Minibinder design against a Planctomycetota tetratricopeptide repeat protein

The binder covers a largely hydrophobic surface at the N-terminal end of a tetratricopeptide repeat protein from a Planctomycetota bacterium. This patch spans the first residues of the chain and the helices that follow, with an acidic loop at one edge. Structures and outcomes throughout are computed, and none has been checked by experiment.

Target sequence: MPTIDEIQDLLRKEPGDVFLNYSLAMVQKKEGLDDEALASFDRCIELEPDYIAAWFHKGMFLAALGETEKAKAVLEAGIERARGCGDEHALGEMSEFLATLHA

Starting binder, 77 residues: QLSEEERRRRERRRRRRDLVLSFLEDYLEENPDDEGGRRMYREYMEEFPELSESDEEAIEKVMDKMETQALAYILSN

Backbone model:
Amino acid sequence: MPTIDEIQDLLRKEPGDVFLNYSLAMVQKKEGLDDEALASFDRCIELEPDYIAAWFHKGMFLAALGETEKAKAVLEAGIERARGCGDEHALGEMSEFLATLHA
Amino acid sequence: QLSEEERRRRERRRRRRDLVLSFLEDYLEENPDDEGGRRMYREYMEEFPELSESDEEAIEKVMDKMETQALAYILSN
């Protein structure tokens, strides 16, 4: 499994690469580095606001951390981004997950 | 020069490909019977074209989406 150090080495060469920041966020999340993962998701959104996966996974992660109101807000914003760029699949996935948080 | 931007783009794509393959191959080594992972690996290997194809931007968007989904699958299981 690629390590955080390996991904960070790649990021030194391409610091504005959204996929590398997304990869970093996902590995940090899996390894329990909660604050770092959230920051890495935020960098994805900052670099590319229409990178829908970053909105979705940040929202799901916040929900898993018990930050339900923050999760709802992030998912709602991601849904608006997905609608704006015509990503019907991502819109559907986020809407379905958001519905589970309202229950 | 004209090809410098293309060289950086190819280098970036190659590094991303190597990273994604490292994720997929390590996952499948630990989960050899995972049909979702095997299908994703096969599709990624079959859908990774040479960057000389027409409509290059559309192809990159498809590849970016596949790569994002692959990491979500691997790192959520």

The binder docks through helices 1 and 3. On helix 1, R12, R15 and R16 face the target's E14 and D17, while F23 and D26 meet its N-terminus. On helix 3, E67, T68, L71 and L75 lie across the target's F19, Y22 and M26. Edits always refer to binder residues.

Candidate 1. R16N/E67A is predicted to tighten the hold on the target. Both positions still pack against target F19. Position 16 gives up its salt bridge to target D17, and binder R15 switches from target E14 to D17 while also reaching target L20. Removing charge beside an aromatic ring may help, though neither edit is tested alone. Both carry forward.

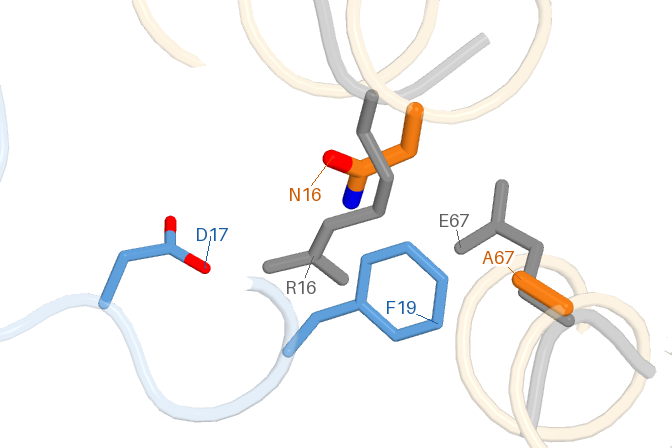
R16N/E67A beside target D17 and F19, with old side chains in gray, new ones in orange and target residues in blue. Throughout, dashed lines are the polar contacts of just the one model drawn; some don't hold up in repeat predictions, and the text doesn't count them.

Candidate 2. With I74V/L75N, predicted affinity falls far below that of the best design so far, and the binder can no longer be placed reliably. On helix 3, I74 has no consistent contact, but L75 rests on target M26 and K30. A polar amide on that greasy surface is the likelier cause. Neither edit is kept.

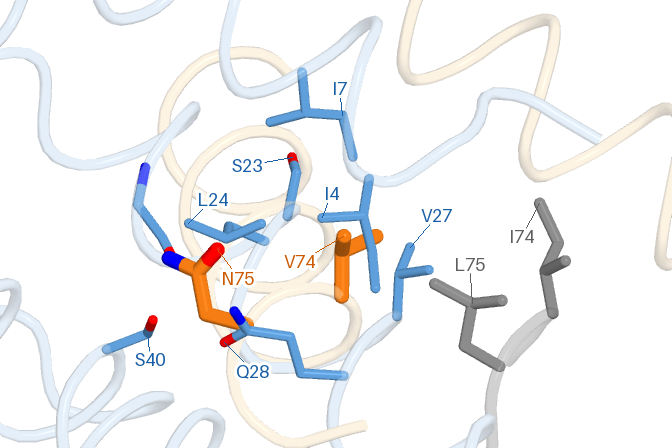
L75N and I74V laid onto the earlier pose, near target residues including I7, S23, L24 and V27.

Candidate 3. Against the best design so far, D26K/A67V lowers predicted affinity. D26 hydrogen-bonds to the backbone of target M1, whereas lysine only grazes that residue. V67 still meets target F19, but neighbouring binder T68 loses its backbone hydrogen bond to target Y22, perhaps because the branched valine shifts helix 3. Either edit could be responsible, and both are dropped.

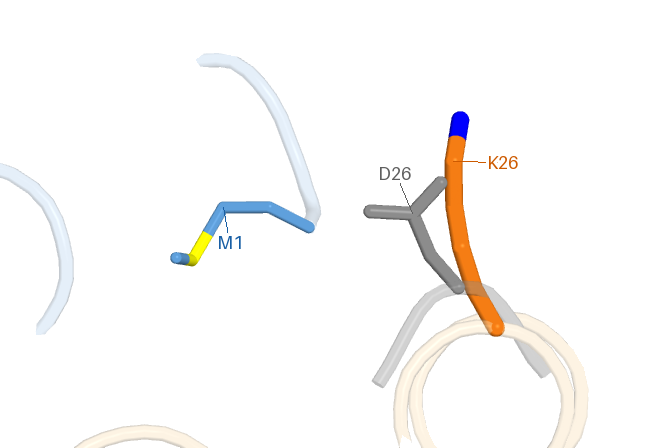
D26K next to target M1.

Candidate 4. R12Y/D26E is classed as strongly affinity-reducing in the prediction, and no dependable complex emerges. Tyrosine cannot replace R12's salt bridge to target D17, and glutamate may be too long to bond with target M1 as aspartate does. The two effects cannot be separated, and the pair is rejected.

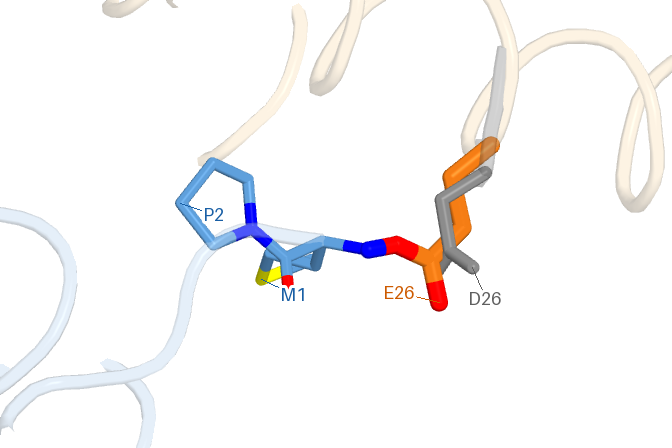
D26E beside target M1 and P2.

Candidate 5. Modelled binding after A67Y/T68W is weaker. T68 packs against target Y22 and Y51 and hydrogen-bonds to both, while tryptophan trades all of this for contact with target A53. Y67 loses steady contact with target F19, and binder L71 leaves target S23. This stretch of helix 3 seems to sit too close to the target for a pair of large rings, and neither stays.

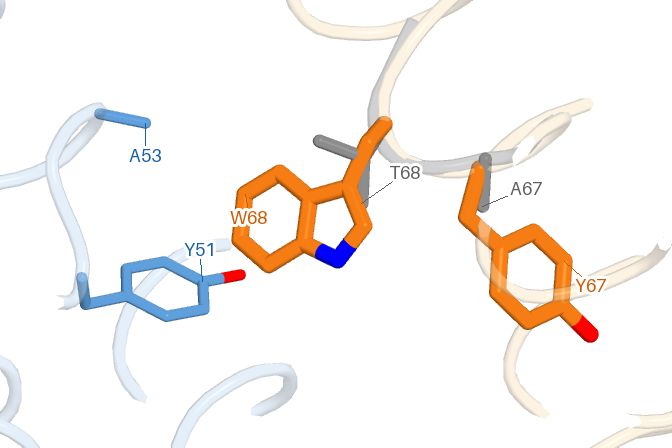
T68W and A67Y near target Y51 and A53, with the old binder laid onto the new pose.

Candidate 6. S22V/T68S is predicted to reduce affinity. Valine touches target P2 just as serine does, but S68 merely brushes target Y22 and A53 and lacks threonine's hydrogen bonds. Threonine's methyl group may both pack and orient the hydroxyl, although S22V could share the blame. The best design so far is unchanged.

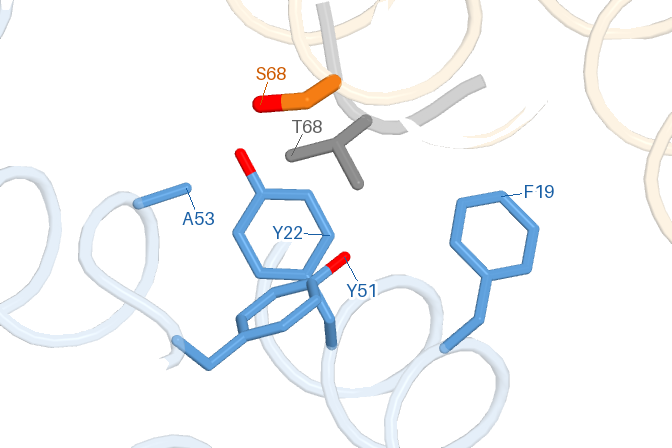
T68S among target F19, Y22, Y51 and A53.

Candidate 7. F23Q/L71Q loosens the predicted hold greatly, leaving the binding mode unresolved. Binder F23 covers target M1, P2 and V27, and binder L71 lies against target F19, Y22 and S23. Glutamines here probably strip the centre of the interface of its hydrophobic packing. Both are discarded.

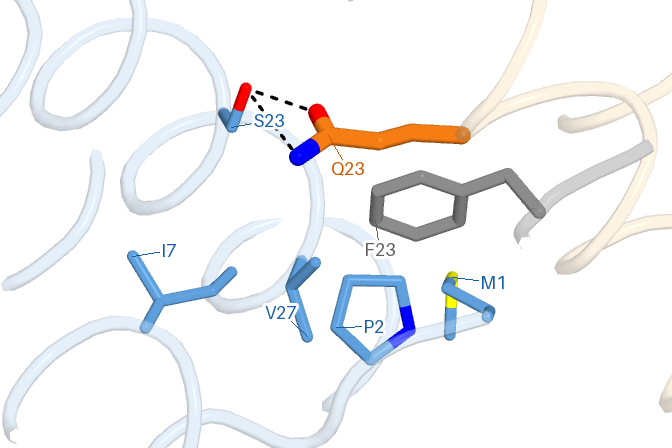
F23Q with target M1, P2, I7, S23 and V27.

Candidate 8. N16Y sharply diminishes predicted affinity, and the model finds no convincing way to dock the binder. N16 packs on target F19 beside the acidic loop. Since the long but flexible arginine also fits here, the trouble may be tyrosine's rigid bulk. Asparagine stays.

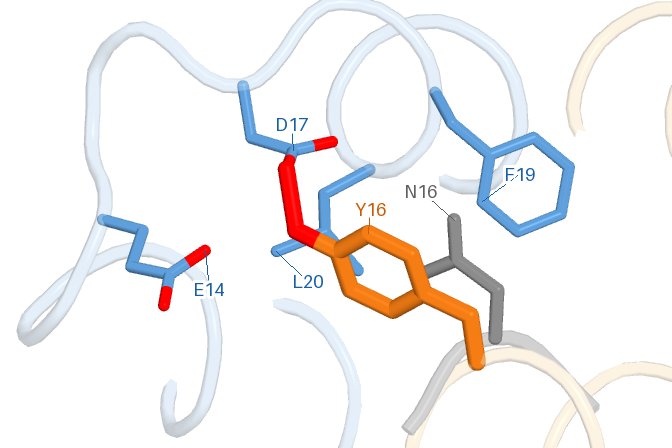
N16Y near target E14, D17, F19 and L20.

Candidate 9. L75F raises predicted affinity above the best design so far. Leucine reaches target M26 and K30, and phenylalanine keeps these while extending to target M1 and V27. Binder F23 also gains contact with target S23. The broader ring appears to fill this hydrophobic patch more completely. As a lone edit it earns the credit, and it carries forward.

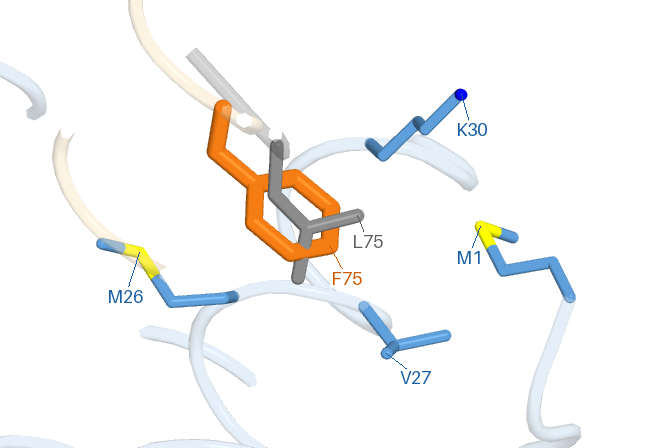
L75F against target M1, M26, V27 and K30.

Candidate 10. The prediction classes A72G/F75L as affinity-reducing. Position 72 only skims target Y22, M26 and H57 with either residue, though glycine may destabilize helix 3. L75 keeps target M26 and gains a backbone hydrogen bond to target K29, but loses the rest of the ring's packing. Binder V20 also slips off target F19. Neither edit is adopted.

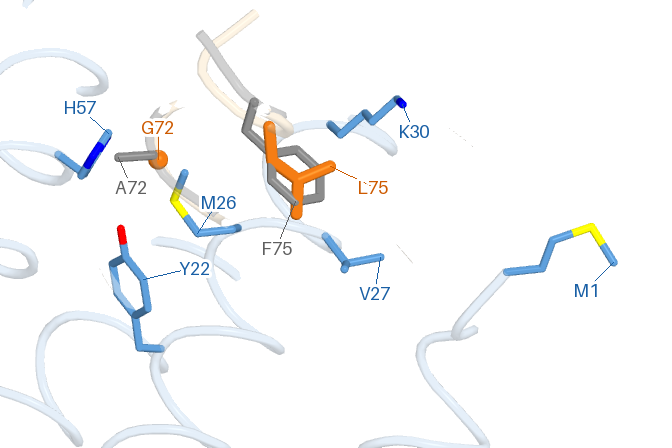
F75L and A72G with target M1, Y22, M26, V27, K30 and H57.

Candidate 11. Computed binding after F23Y/F75V is much weaker. Y23 retains only target P2, and V75 stays on target M26 and K30, with a backbone hydrogen bond to the latter. Both thus lose target M1 and V27, and binder L19 and S22 lift off target P2. An added hydroxyl and a smaller side chain could each disturb this cluster, so both phenylalanines remain.

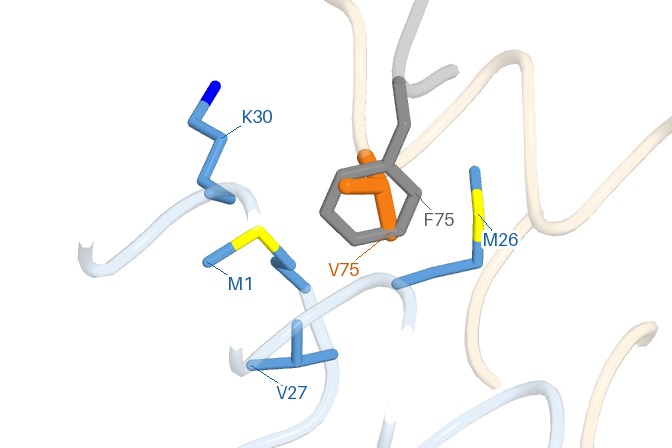
F75V facing target M1, M26, V27 and K30.

Candidate 12. F23W is predicted to reduce affinity severely. Tryptophan reaches target I7 and F19 but abandons target M1 and V27, and binder L19 and S22 again lose target P2. The larger ring seems to push helix 1 out of position, and its new contacts do not compensate. F23 is retained.

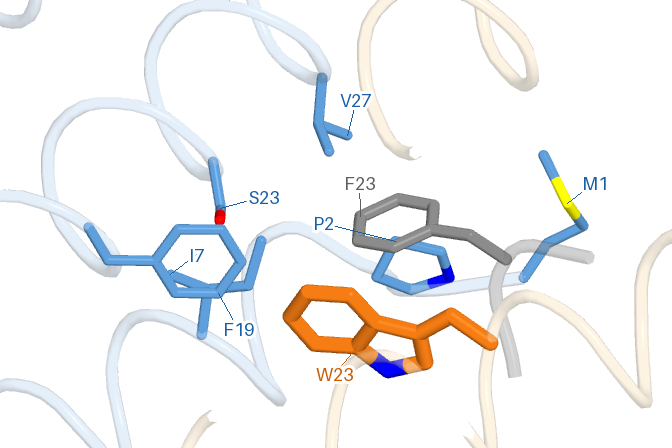
F23W among target M1, P2, I7, F19, S23 and V27.

Candidate 13. D26N leaves the predicted hold about as tight as before. Asparagine still packs on target M1 but loses the hydrogen bond to its backbone, while binder R15 regains a salt bridge to target E14. Neither that hydrogen bond nor the negative charge appears essential. With no clear gain, D26 stays.

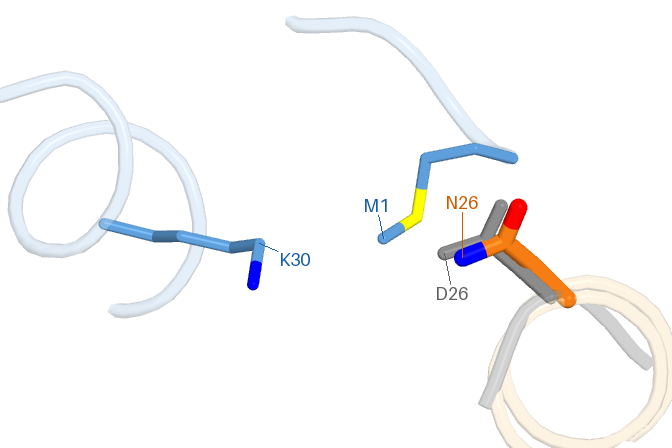
D26N with target M1 and K30.

Candidate 14. With D26S/K61A, predicted affinity improves on the best design so far. Serine preserves both the packing on target M1 and the hydrogen bond to its backbone. Position 61, on helix 3, has no lasting target contact before or after. The contacts do not explain the gain or show which edit supplies it. Both carry forward.

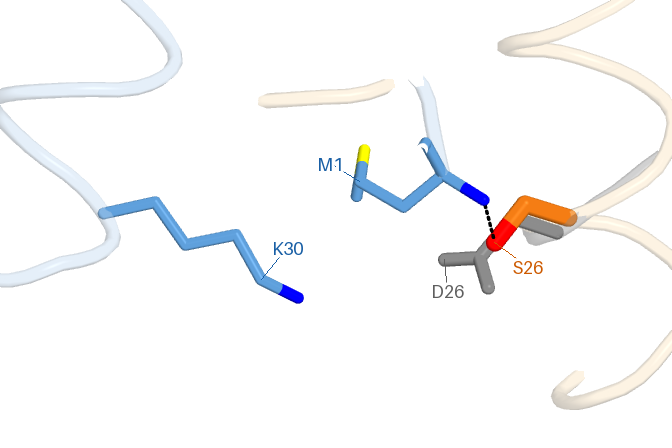
D26S with target M1 and K30.

Candidate 15. S22A/F75L lowers predicted affinity. Alanine keeps the contact with target P2, but leucine withdraws from target M1 and V27, and binder F23 loses target S23. This reverses the packing gained in candidate 9, which points to F75L as the main cause. The pair is set aside.

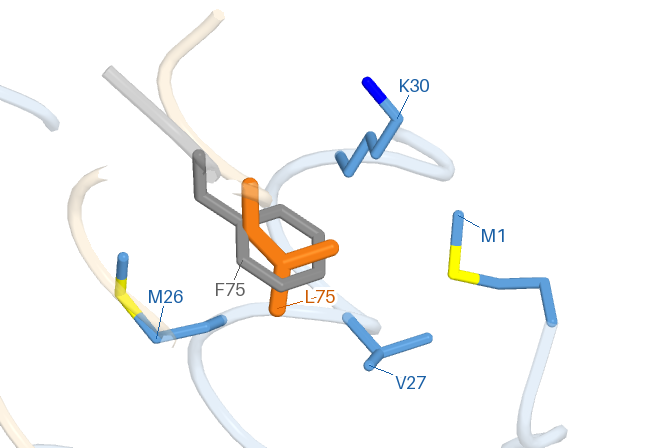
F75L beside target M1, M26, V27 and K30.

Candidate 16. N16Y/N77Q is modelled as strongly affinity-reducing. Y16 packs on target D17 and F19 and hydrogen-bonds to D17, while binder R15 loses target D17 and L20 and turns to target E14. Position 77, at the binder's C-terminus, makes no steady contact. Given candidate 8, tyrosine is the probable cause, perhaps by crowding R15 out. Neither edit is taken up.

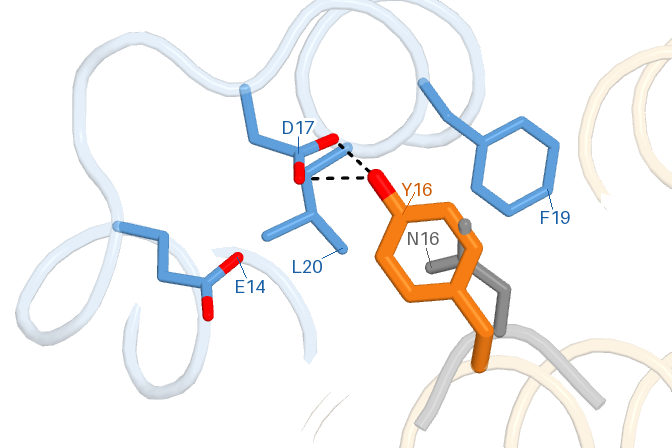
N16Y with target E14, D17, F19 and L20.

Candidate 17. Predicted binding after E57P/N77Q is stronger. Neither position has a consistent target contact before or after, so the interface offers no explanation. Proline early in helix 3 might influence how the binder folds, but its effect is not isolated. Both edits are kept.

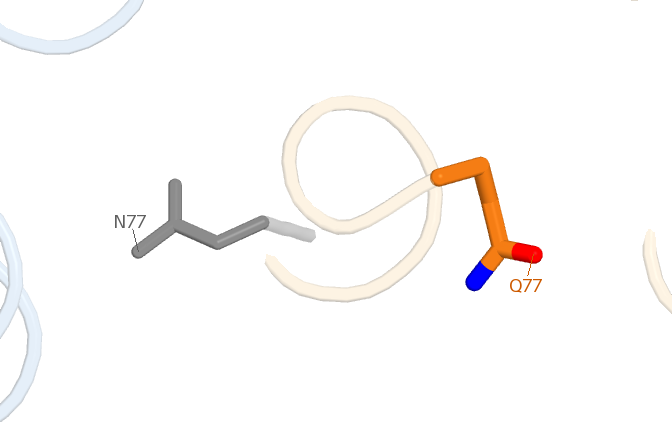
N77Q, with the old binder laid onto the new pose and no target residue close enough to draw.

Candidate 17 is the best design overall, carrying R16N/D26S/E57P/K61A/E67A/L75F/N77Q. Its interface is modelled with confidence, and it is predicted to bind far better than the starting design.

Final binder: QLSEEERRRRERRRRNRDLVLSFLESYLEENPDDEGGRRMYREYMEEFPELSESDEPAIEAVMDKMATQALAYIFSQ

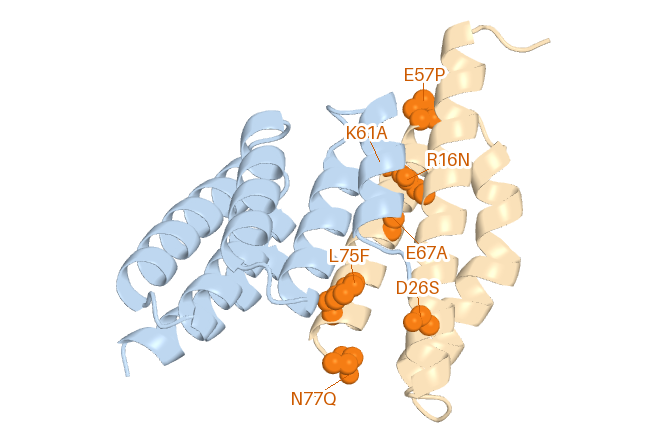
The final complex, with the target in pale blue, the binder in pale orange and side chains that differ from the start as orange spheres.

Against this target, the predictions favor a hydrophobic centre built from binder F23, L71 and F75. The phenylalanines share target M1 and V27, F75 extends over target M26 and K30, and L71 covers target F19, Y22 and S23. Fit matters as well as hydrophobicity: tryptophan at 23 appears too large, and leucine at 75 covers less than phenylalanine. Every candidate with a polar replacement in this centre fares much worse, though each also carries another edit.

Around the centre, the predictions favor compact side chains on the binder: N16 and A67 against target F19, T68 against target Y22 and Y51, and serine, aspartate or asparagine at 26 beside target M1. At the acidic edge, the final model pairs binder R12 and R15 with target D17. Tyrosine at 16 is the clearest edit to avoid there. Paired edits also argue, less firmly, against large rings at 67 and 68, serine at 68, and long charged side chains at 26.